Researcher: How does a small protein grip a site where greasy side chains lie among polar groups and exposed backbone? Covering the first is favorable, but covering the others costs them their hydrogen bonds to water. That is the problem a 70-residue minibinder faces on 3-hydroxylacyl-ACP dehydratase from Bacteroides.

The target sequence is: MLLDNFYTILSSELSDSTAWIIQIELNPGHPVYQGHFPGHPVVPGVCLLQLIKECVEDIRQQKLQVAQVSSCKFLSAINPIVTPYISVALTFKETGEGILQLQAEGTVKEGIVKENIVKENSVKEYTIEENSVEENTVKNECFIKLKAALTPTV

The starting binder is: MPEWVKKLANLLFGPGAPPTEDGDYEDPELSREENIEIFLEELKKDGLDKYLDIYEKFAKFFYYMIPSNQ

Computed backbone of the complex, before any changes:
Amino acid sequence: MLLDNFYTILSSELSDSTAWIIQIELNPGHPVYQGHFPGHPVVPGVCLLQLIKECVEDIRQQKLQVAQVSSCKFLSAINPIVTPYISVALTFKETGEGILQLQAEGTVKEGIVKENIVKENSVKEYTIEENSVEENTVKNECFIKLKAALTPTV
Amino acid sequence: MPEWVKKLANLLFGPGAPPTEDGDYEDPELSREENIEIFLEELKKDGLDKYLDIYEKFAKFFYYMIPSNQ
Repeated sequence: MLLDNFYTILSSELSDSTAWIIQIELNPGHPVYQGHFPGHPVVPGVCLLQLIKECVEDIRQQKLQVAQVSSCKFLSAINPIVTPYISVALTFKETGEGILQLQAEGTVKEGIVKENIVKENSVKEYTIEENSVEENTVKNECFIKLKAALTPTV
Repeated sequence: MPEWVKKLANLLFGPGAPPTEDGDYEDPELSREENIEIFLEELKKDGLDKYLDIYEKFAKFFYYMIPSNQ
């Protein structure tokens, strides 16, 4: 399958309102990037669509197919080497015929750790307290917005 | 390049793609195999010859995800 070893689900949690929040690590070594694009890896749009569908299938424990894509906006390119961590927010509801109406948003999940600059005796430009490394900046840029209908696979 | 071809390419590749309209990623009067053939021909005309293998895989995968004539 095209998406073998494409990503790993790190966590899957239902938010207190109605959305599932899925934390994902992309695999920058996936063979798809050899062709898309040599020397400049970009996550393909079709792979994001399949990833989102697979996240819904995992939550529902049900095989699904995409019946319709009502709206899909790709807002920025994802280089999986630079930003391998993404977050997917999923809202879906079942209509009376087994059809799931899905809204999904993907965001880049960056924890920017400020670079530790060696203090310096010889090279000192700036210092960071040791225990503040992990949370000073979180960059949540939305890179995809999707509205689709999913149905059970026949 | 036909409009449906442009929209299919945008769905397959991502960023900068316009919003997808319902039913715009294929010619309904042609089989999926014929649509793929035309898609690849248009990419060739646009000078994307070295990417045709990966683009064919993407288009086949996309049509697998979205059932024909549903």

Modeller: Every structure here is a computed model of the two proteins together, and every outcome is a prediction, not a measurement. At the start, binder L11 and L12 in helix 1 hydrogen-bond through their backbone to the target's G45 and V46 segment. Binder F58, F61, F62 and M65 in helix 3 cover a patch including target L2, V46 and L49. Each trial is compared with the template, the best design so far.

Researcher: What happens when the binder takes the swaps L11Y and M65R?

Modeller: The design ranks lower. Binder L11 lies against target C72, and M65 against target L49 and Q50, but the variant has no reliable placement. Extra bulk or charge may suit these surfaces poorly, though neither swap can be blamed alone.

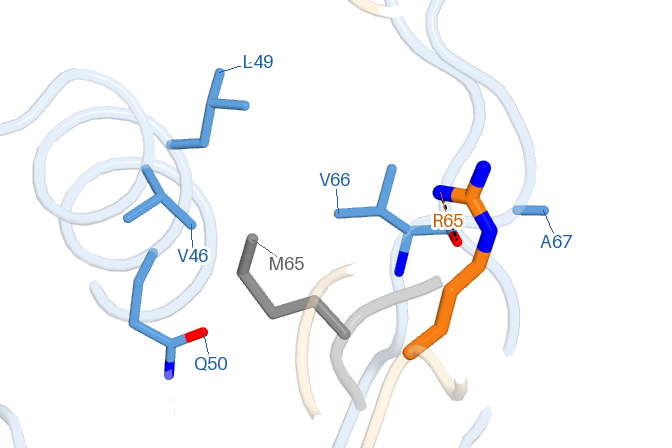
Binder M65R near target V46, L49, Q50 and V66, with the old side chain gray, the new one orange and target residues blue. The close-ups each come from a single predicted structure, whose polar contacts are dashed; the text counts only contacts that most of the models share.

Researcher: And L12F with F62Y?

Modeller: That pair is predicted to be harmful. Binder L12 and F62 both rest on target V46, and F62 also meets target L49. Both replacements are larger, so crowding is plausible, but their positions are too uncertain to tell.

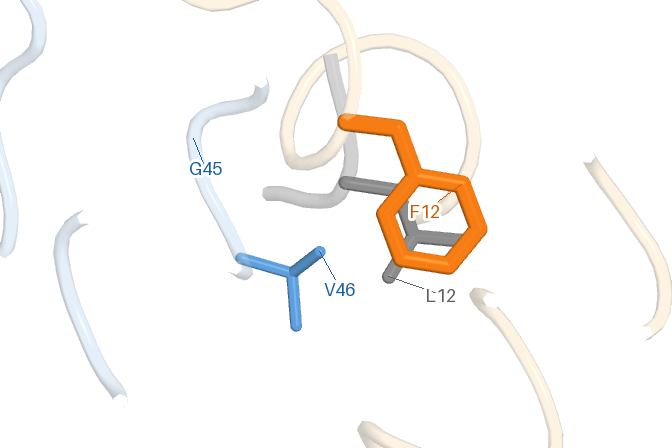
Binder L12F beside target G45 and V46.

Researcher: What about L12Q alone?

Modeller: It ranks lower, with no dependable pose. Glutamine could in principle keep leucine's backbone bonds to target G45 and V46, so I infer that the leucine side chain's fit against V46 matters too.

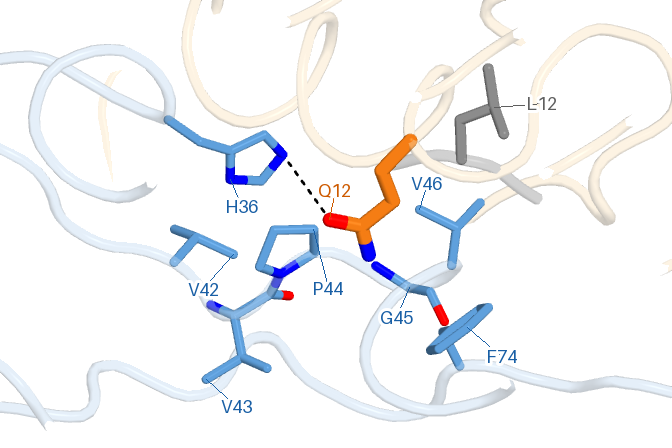
Binder L12Q among target H36, P44, G45, V46 and F74.

Researcher: How do P19L and F61R fare?

Modeller: The modelled interface deteriorates. In the template, binder P19 touches target K73, and F61 covers target L2, V46 and Q50. The variant cannot be placed with confidence. Arginine on that largely nonpolar patch is a possible cause, but the swaps are not separated.

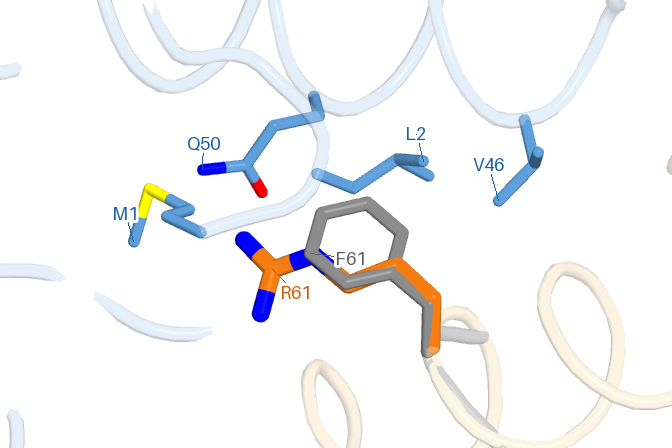
Binder F61R, laid onto the earlier design's pose, near target M1, L2, V46 and Q50.

Researcher: What does F13S do in helix 1?

Modeller: It ranks far higher and becomes the template. The phenylalanine only grazes target H36 and V43 through G45. Serine hydrogen-bonds to H36, and its backbone bonds to that of G45. Binder M65 also gains packing against target K53 and V66. Removing a bulky, poorly engaged ring probably lets the binder settle against the target's polar groups.

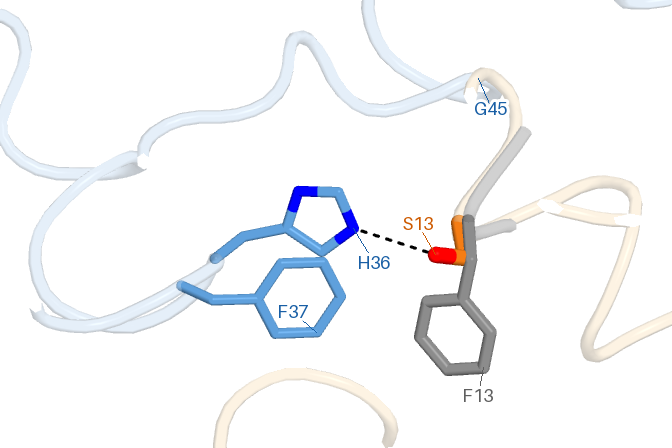
Binder F13S with target H36, F37 and G45.

Researcher: And D22N, in the loop after that helix?

Modeller: This swap is predicted to be harmful. Aspartate skims target V69 and S70, whereas asparagine rests on target Q68. Elsewhere, binder L11 loses its backbone bond to target V46, which may outweigh the new contact.

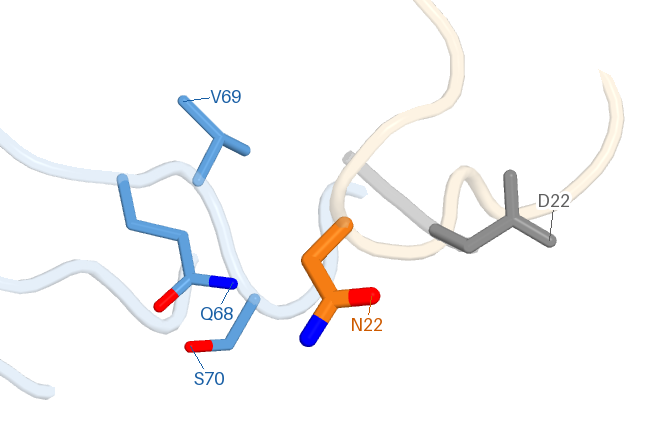
Binder D22N beside target Q68, V69 and S70.

Researcher: What comes of N10A?

Modeller: It ranks lower. Either residue at this helix 1 position only brushes target F74, and binder L11 even gains contact with target L49. The contacts do not explain the result.

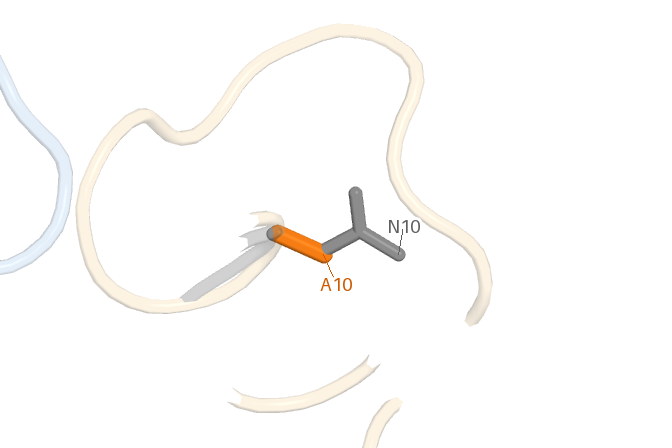
Binder N10A, with no target residue close enough to be drawn.

Researcher: How about I66W, just past helix 3?

Modeller: The modelled interface deteriorates. Isoleucine sits against target V66, which tryptophan hardly reaches despite its size. Binder L11 gains contact with target L49 but loses its backbone bond to V46, suggesting that the large ring shifts the binder's seating.

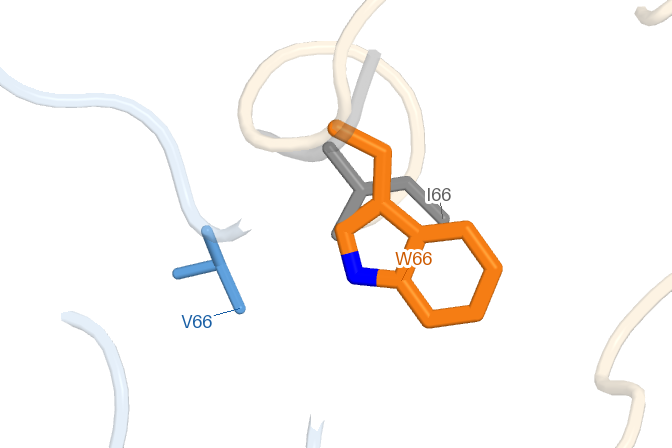
Binder I66W next to target V66.

Researcher: What do G16P and F61L do together?

Modeller: They are predicted to be helpful, and both enter the template. Binder L61 keeps the ring's contacts with target L2 and Q50 and adds L3 and V46, while binder F62 leaves V46. Loop position 16 has no steady contact before or after. Leucine may fit the patch better and proline may stiffen the loop, but the credit cannot be divided.

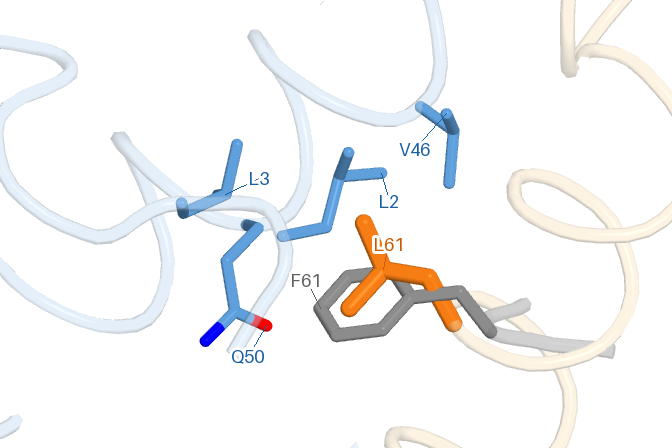
Binder F61L among target L2, L3, V46 and Q50.

Researcher: And I54F in helix 3?

Modeller: It ranks far lower. Binder I54 lies against target G35, and with phenylalanine no trustworthy pose emerges. Packing on glycine means packing close to backbone, which probably leaves little room for a ring.

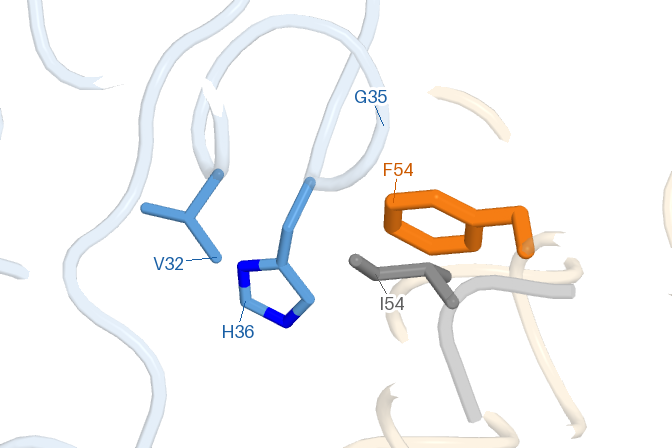
Binder I54F, laid onto the earlier design's pose, near target V32, G35 and H36.

Researcher: What about P19D with D22N?

Modeller: The pair is predicted to be harmless, and the template stays. Binder D19 keeps the contact with target K73 and adds a hydrogen bond to the backbone of F74. Binder N22 gives up aspartate's hydrogen bond to target Q68 but retains the backbone bond to S70. The gain and loss may cancel.

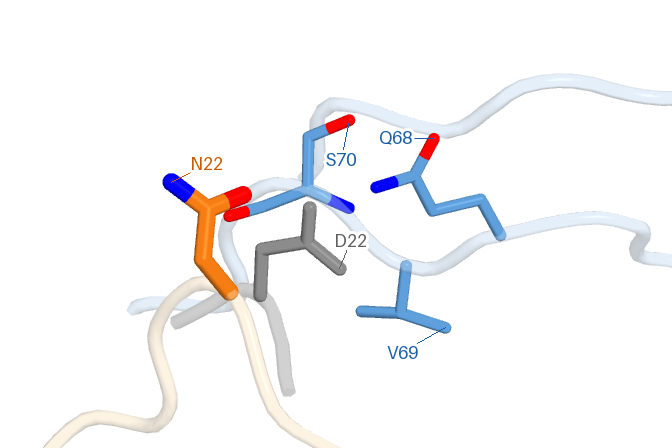
Binder D22N alongside target Q68, V69 and S70.

Researcher: Suppose T20H accompanies I54F?

Modeller: The modelled interface deteriorates sharply. Binder T20 makes a backbone bond to target C72 and I54 meets target G35, but the variant's placement is unreliable. Since I54F alone ranks far lower, this says little about histidine.

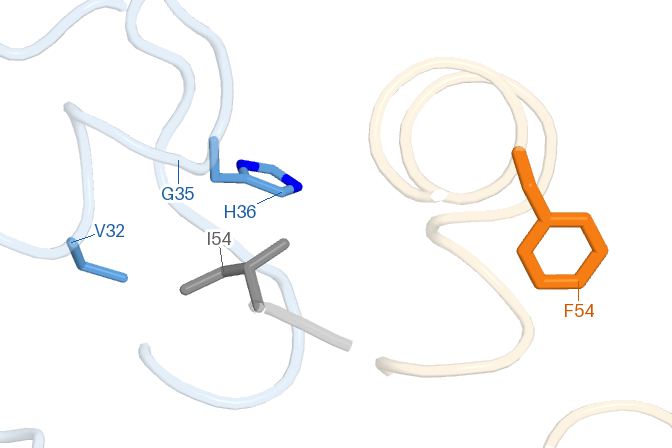
Binder I54F, overlaid on the earlier design's pose, with target V32, G35 and H36.

Researcher: And P19D with P67G?

Modeller: That ranks lower. Binder D19 still touches target K73. Binder P67 rests on target Q65 and A67, whereas glycine scarcely meets Q65. Binder L61 also loses target L3, though L11 gains target L49. Losing proline's packing and rigidity is a reasonable suspect, but P67G is not isolated.

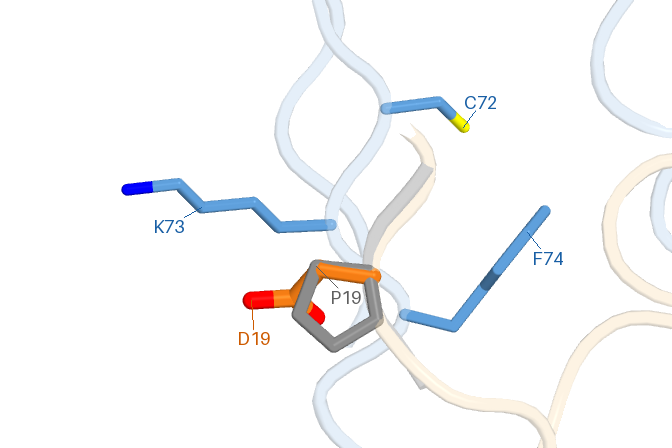
Binder P19D near target C72, K73 and F74.

Researcher: How do P15E and P67Y compare?

Modeller: They rank about level with the template and are not kept. Both have only glancing contacts, where binder P15 covers target F74, S76 and A77 and P67 covers target Q65 and A67. The hydrogen bonds from binder S13 to target H36 and binder T20 to target C72 also go. Binder P16 moves onto target L75, S76 and A77, perhaps compensating.

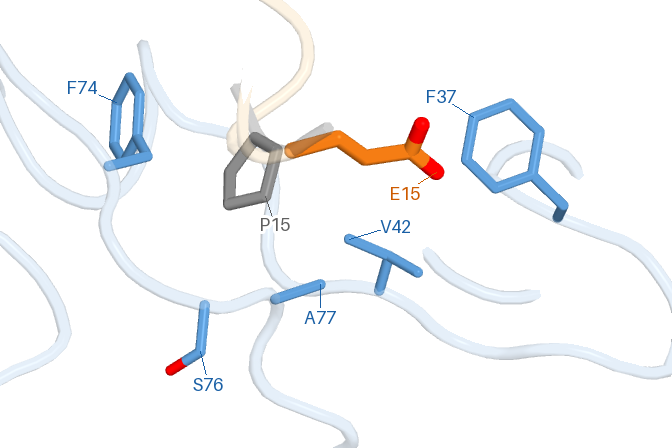
Binder P15E with target F37, V42, F74, S76 and A77.

Researcher: What about P15I with Y64D?

Modeller: The modelled interface improves, making this the template. Binder I15 turns to target F37, while P16 takes up target F74, L75 and S76. In helix 3, D64 gives up tyrosine's contact with target M1. Binder L11 loses target F74, and the same S13 and T20 hydrogen bonds disappear. Broader packing by the loop may repay these losses, although either swap could contribute.

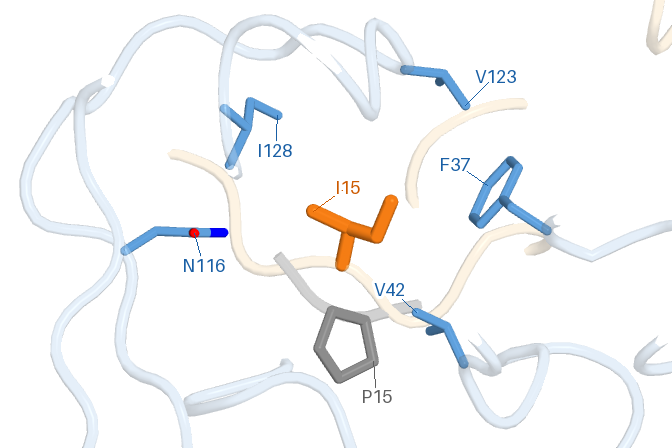
Binder P15I, with the old binder laid onto the new pose, near target F37, V42 and V123.

Researcher: What does M65L change?

Modeller: The ranking hardly moves, so methionine stays. Leucine keeps the packing on target L49, Q50 and K53 and the backbone bond to V66, so either aliphatic chain seems to serve. Binder P18 loses target E120, and binder D46 and L48 lose target K124, at no evident cost.

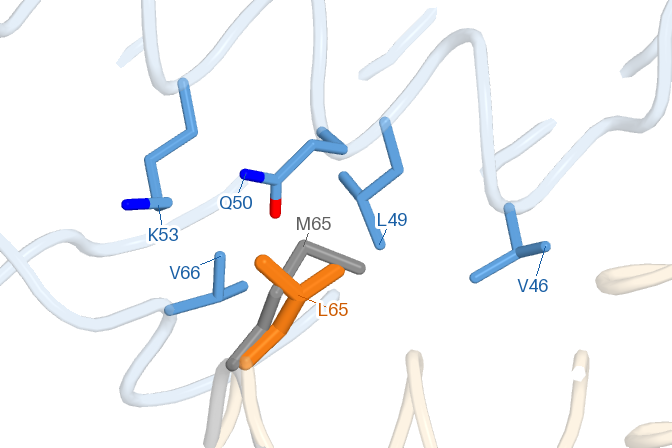
Binder M65L among target L49, Q50, K53 and V66.

Researcher: And A9I with G14N?

Modeller: Together they are predicted to be harmful. Binder position 9 only grazes target V123 either way. Binder G14 lightly borders target V43 through G45, F74, S76 and A77, whereas asparagine bonds to the V43 backbone and presses on P44 and F74. Binder I15 and Y51 gain target V123, but P16 loses target F74 and A77. The added side chain may displace the loop.

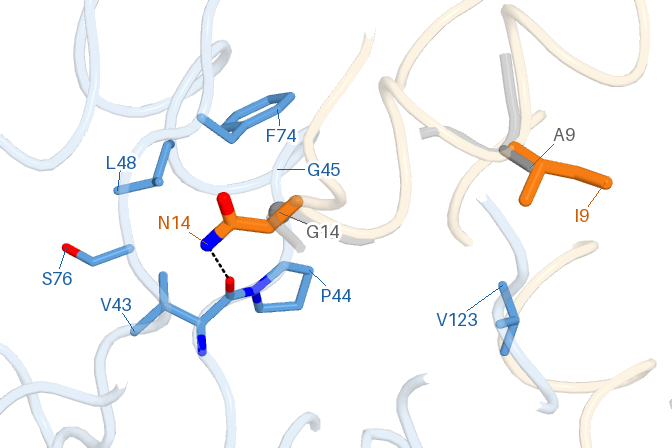
Binder G14N and A9I with target V43, P44, F74 and V123.

Researcher: What follows from N10Q and G14Y?

Modeller: The design ranks far lower. Binder position 10 stays marginal to target F74. Binder Y14 makes extensive contact, including target P44, L48 and F74, and hydrogen-bonds to the backbone of target S76 and F143. Yet binder I15 loses target F37, and P16 loses target F74 and L75. As with asparagine, filling this space seems to cost the neighbors their packing, though neither glycine swap is tested alone.

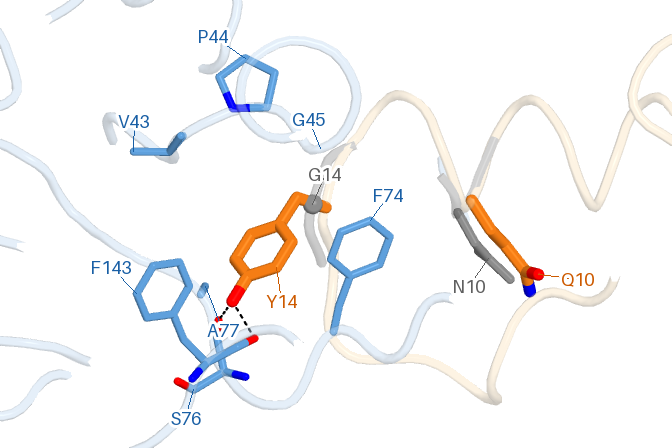
Binder G14Y and N10Q with target P44, G45, F74, S76 and F143.

Researcher: How about P18S with M65L?

Modeller: They are predicted to be harmless, leaving the template unchanged. Binder S18 replaces proline's packing on target E120 with a hydrogen bond, and L65 again matches methionine's contacts. Binder P19 regains target K73 and T20 regains its backbone bond to target C72, without lifting the rank.

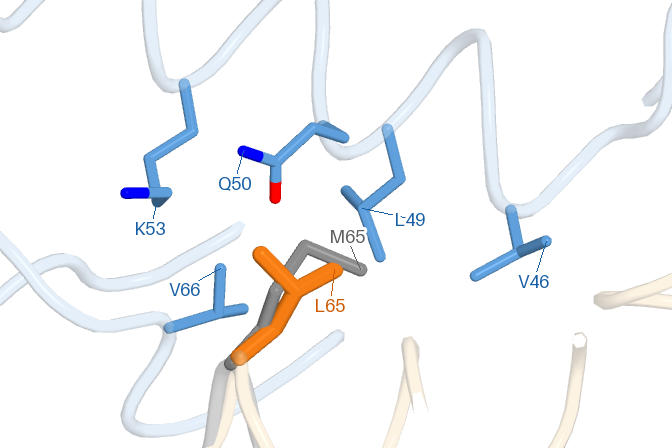
Binder M65L beside target V46, L49, Q50, K53 and V66.

Researcher: Which design comes out best overall?

Modeller: The one carrying F13S, P15I, G16P, F61L and Y64D. It ranks far higher than the start, and its interface is predicted with confidence.

Its sequence is: MPEWVKKLANLLSGIPAPPTEDGDYEDPELSREENIEIFLEELKKDGLDKYLDIYEKFAKLFYDMIPSNQ

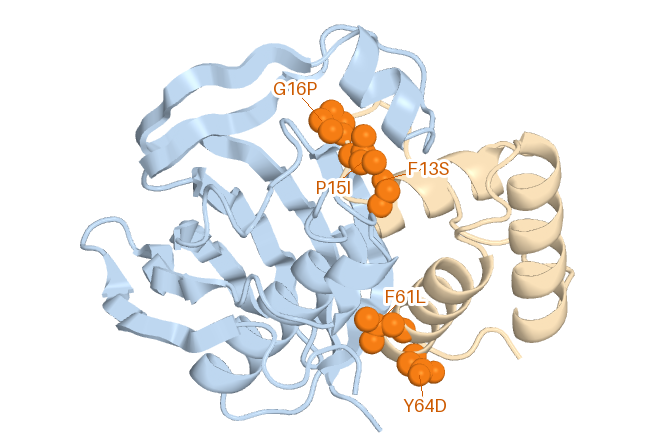
The whole final complex, with the target pale blue, the binder pale orange and side chains that differ from the start as orange spheres.

Researcher: So what does this target want from a binder?

Modeller: The predictions favor closely fitted nonpolar side chains around backbone hydrogen bonds. Binder L12 bonds to target G45 and V46, and binder M65 to target V66, with leucine serving about equally at 65. Binder F58, L61 and F62 cover the patch formed by target L2, V46 and L49. Binder L11 meets target C72, I66 and P67 follow the target strand from Q65 to A67, and Y55 hydrogen-bonds to target H36.

The clearest single gain is small, polar serine in place of phenylalanine at binder position 13. Its bond to H36 is later lost, so size may be what counts. In the following loop, the predictions favor glycine at 14, isoleucine at 15 joining Y51 against target F37, and proline at 16 against target F74 through A77, though that evidence comes from paired swaps.

They disfavor phenylalanine at binder position 54, tryptophan at 66, glutamine at 12, alanine at 10 and D22N on its own. With less certainty, they also disfavor arginine at 61 or 65, larger aromatics at 11, 12 or 62, glycine at 67, and side chains at 14 that gain contacts at their neighbors' expense.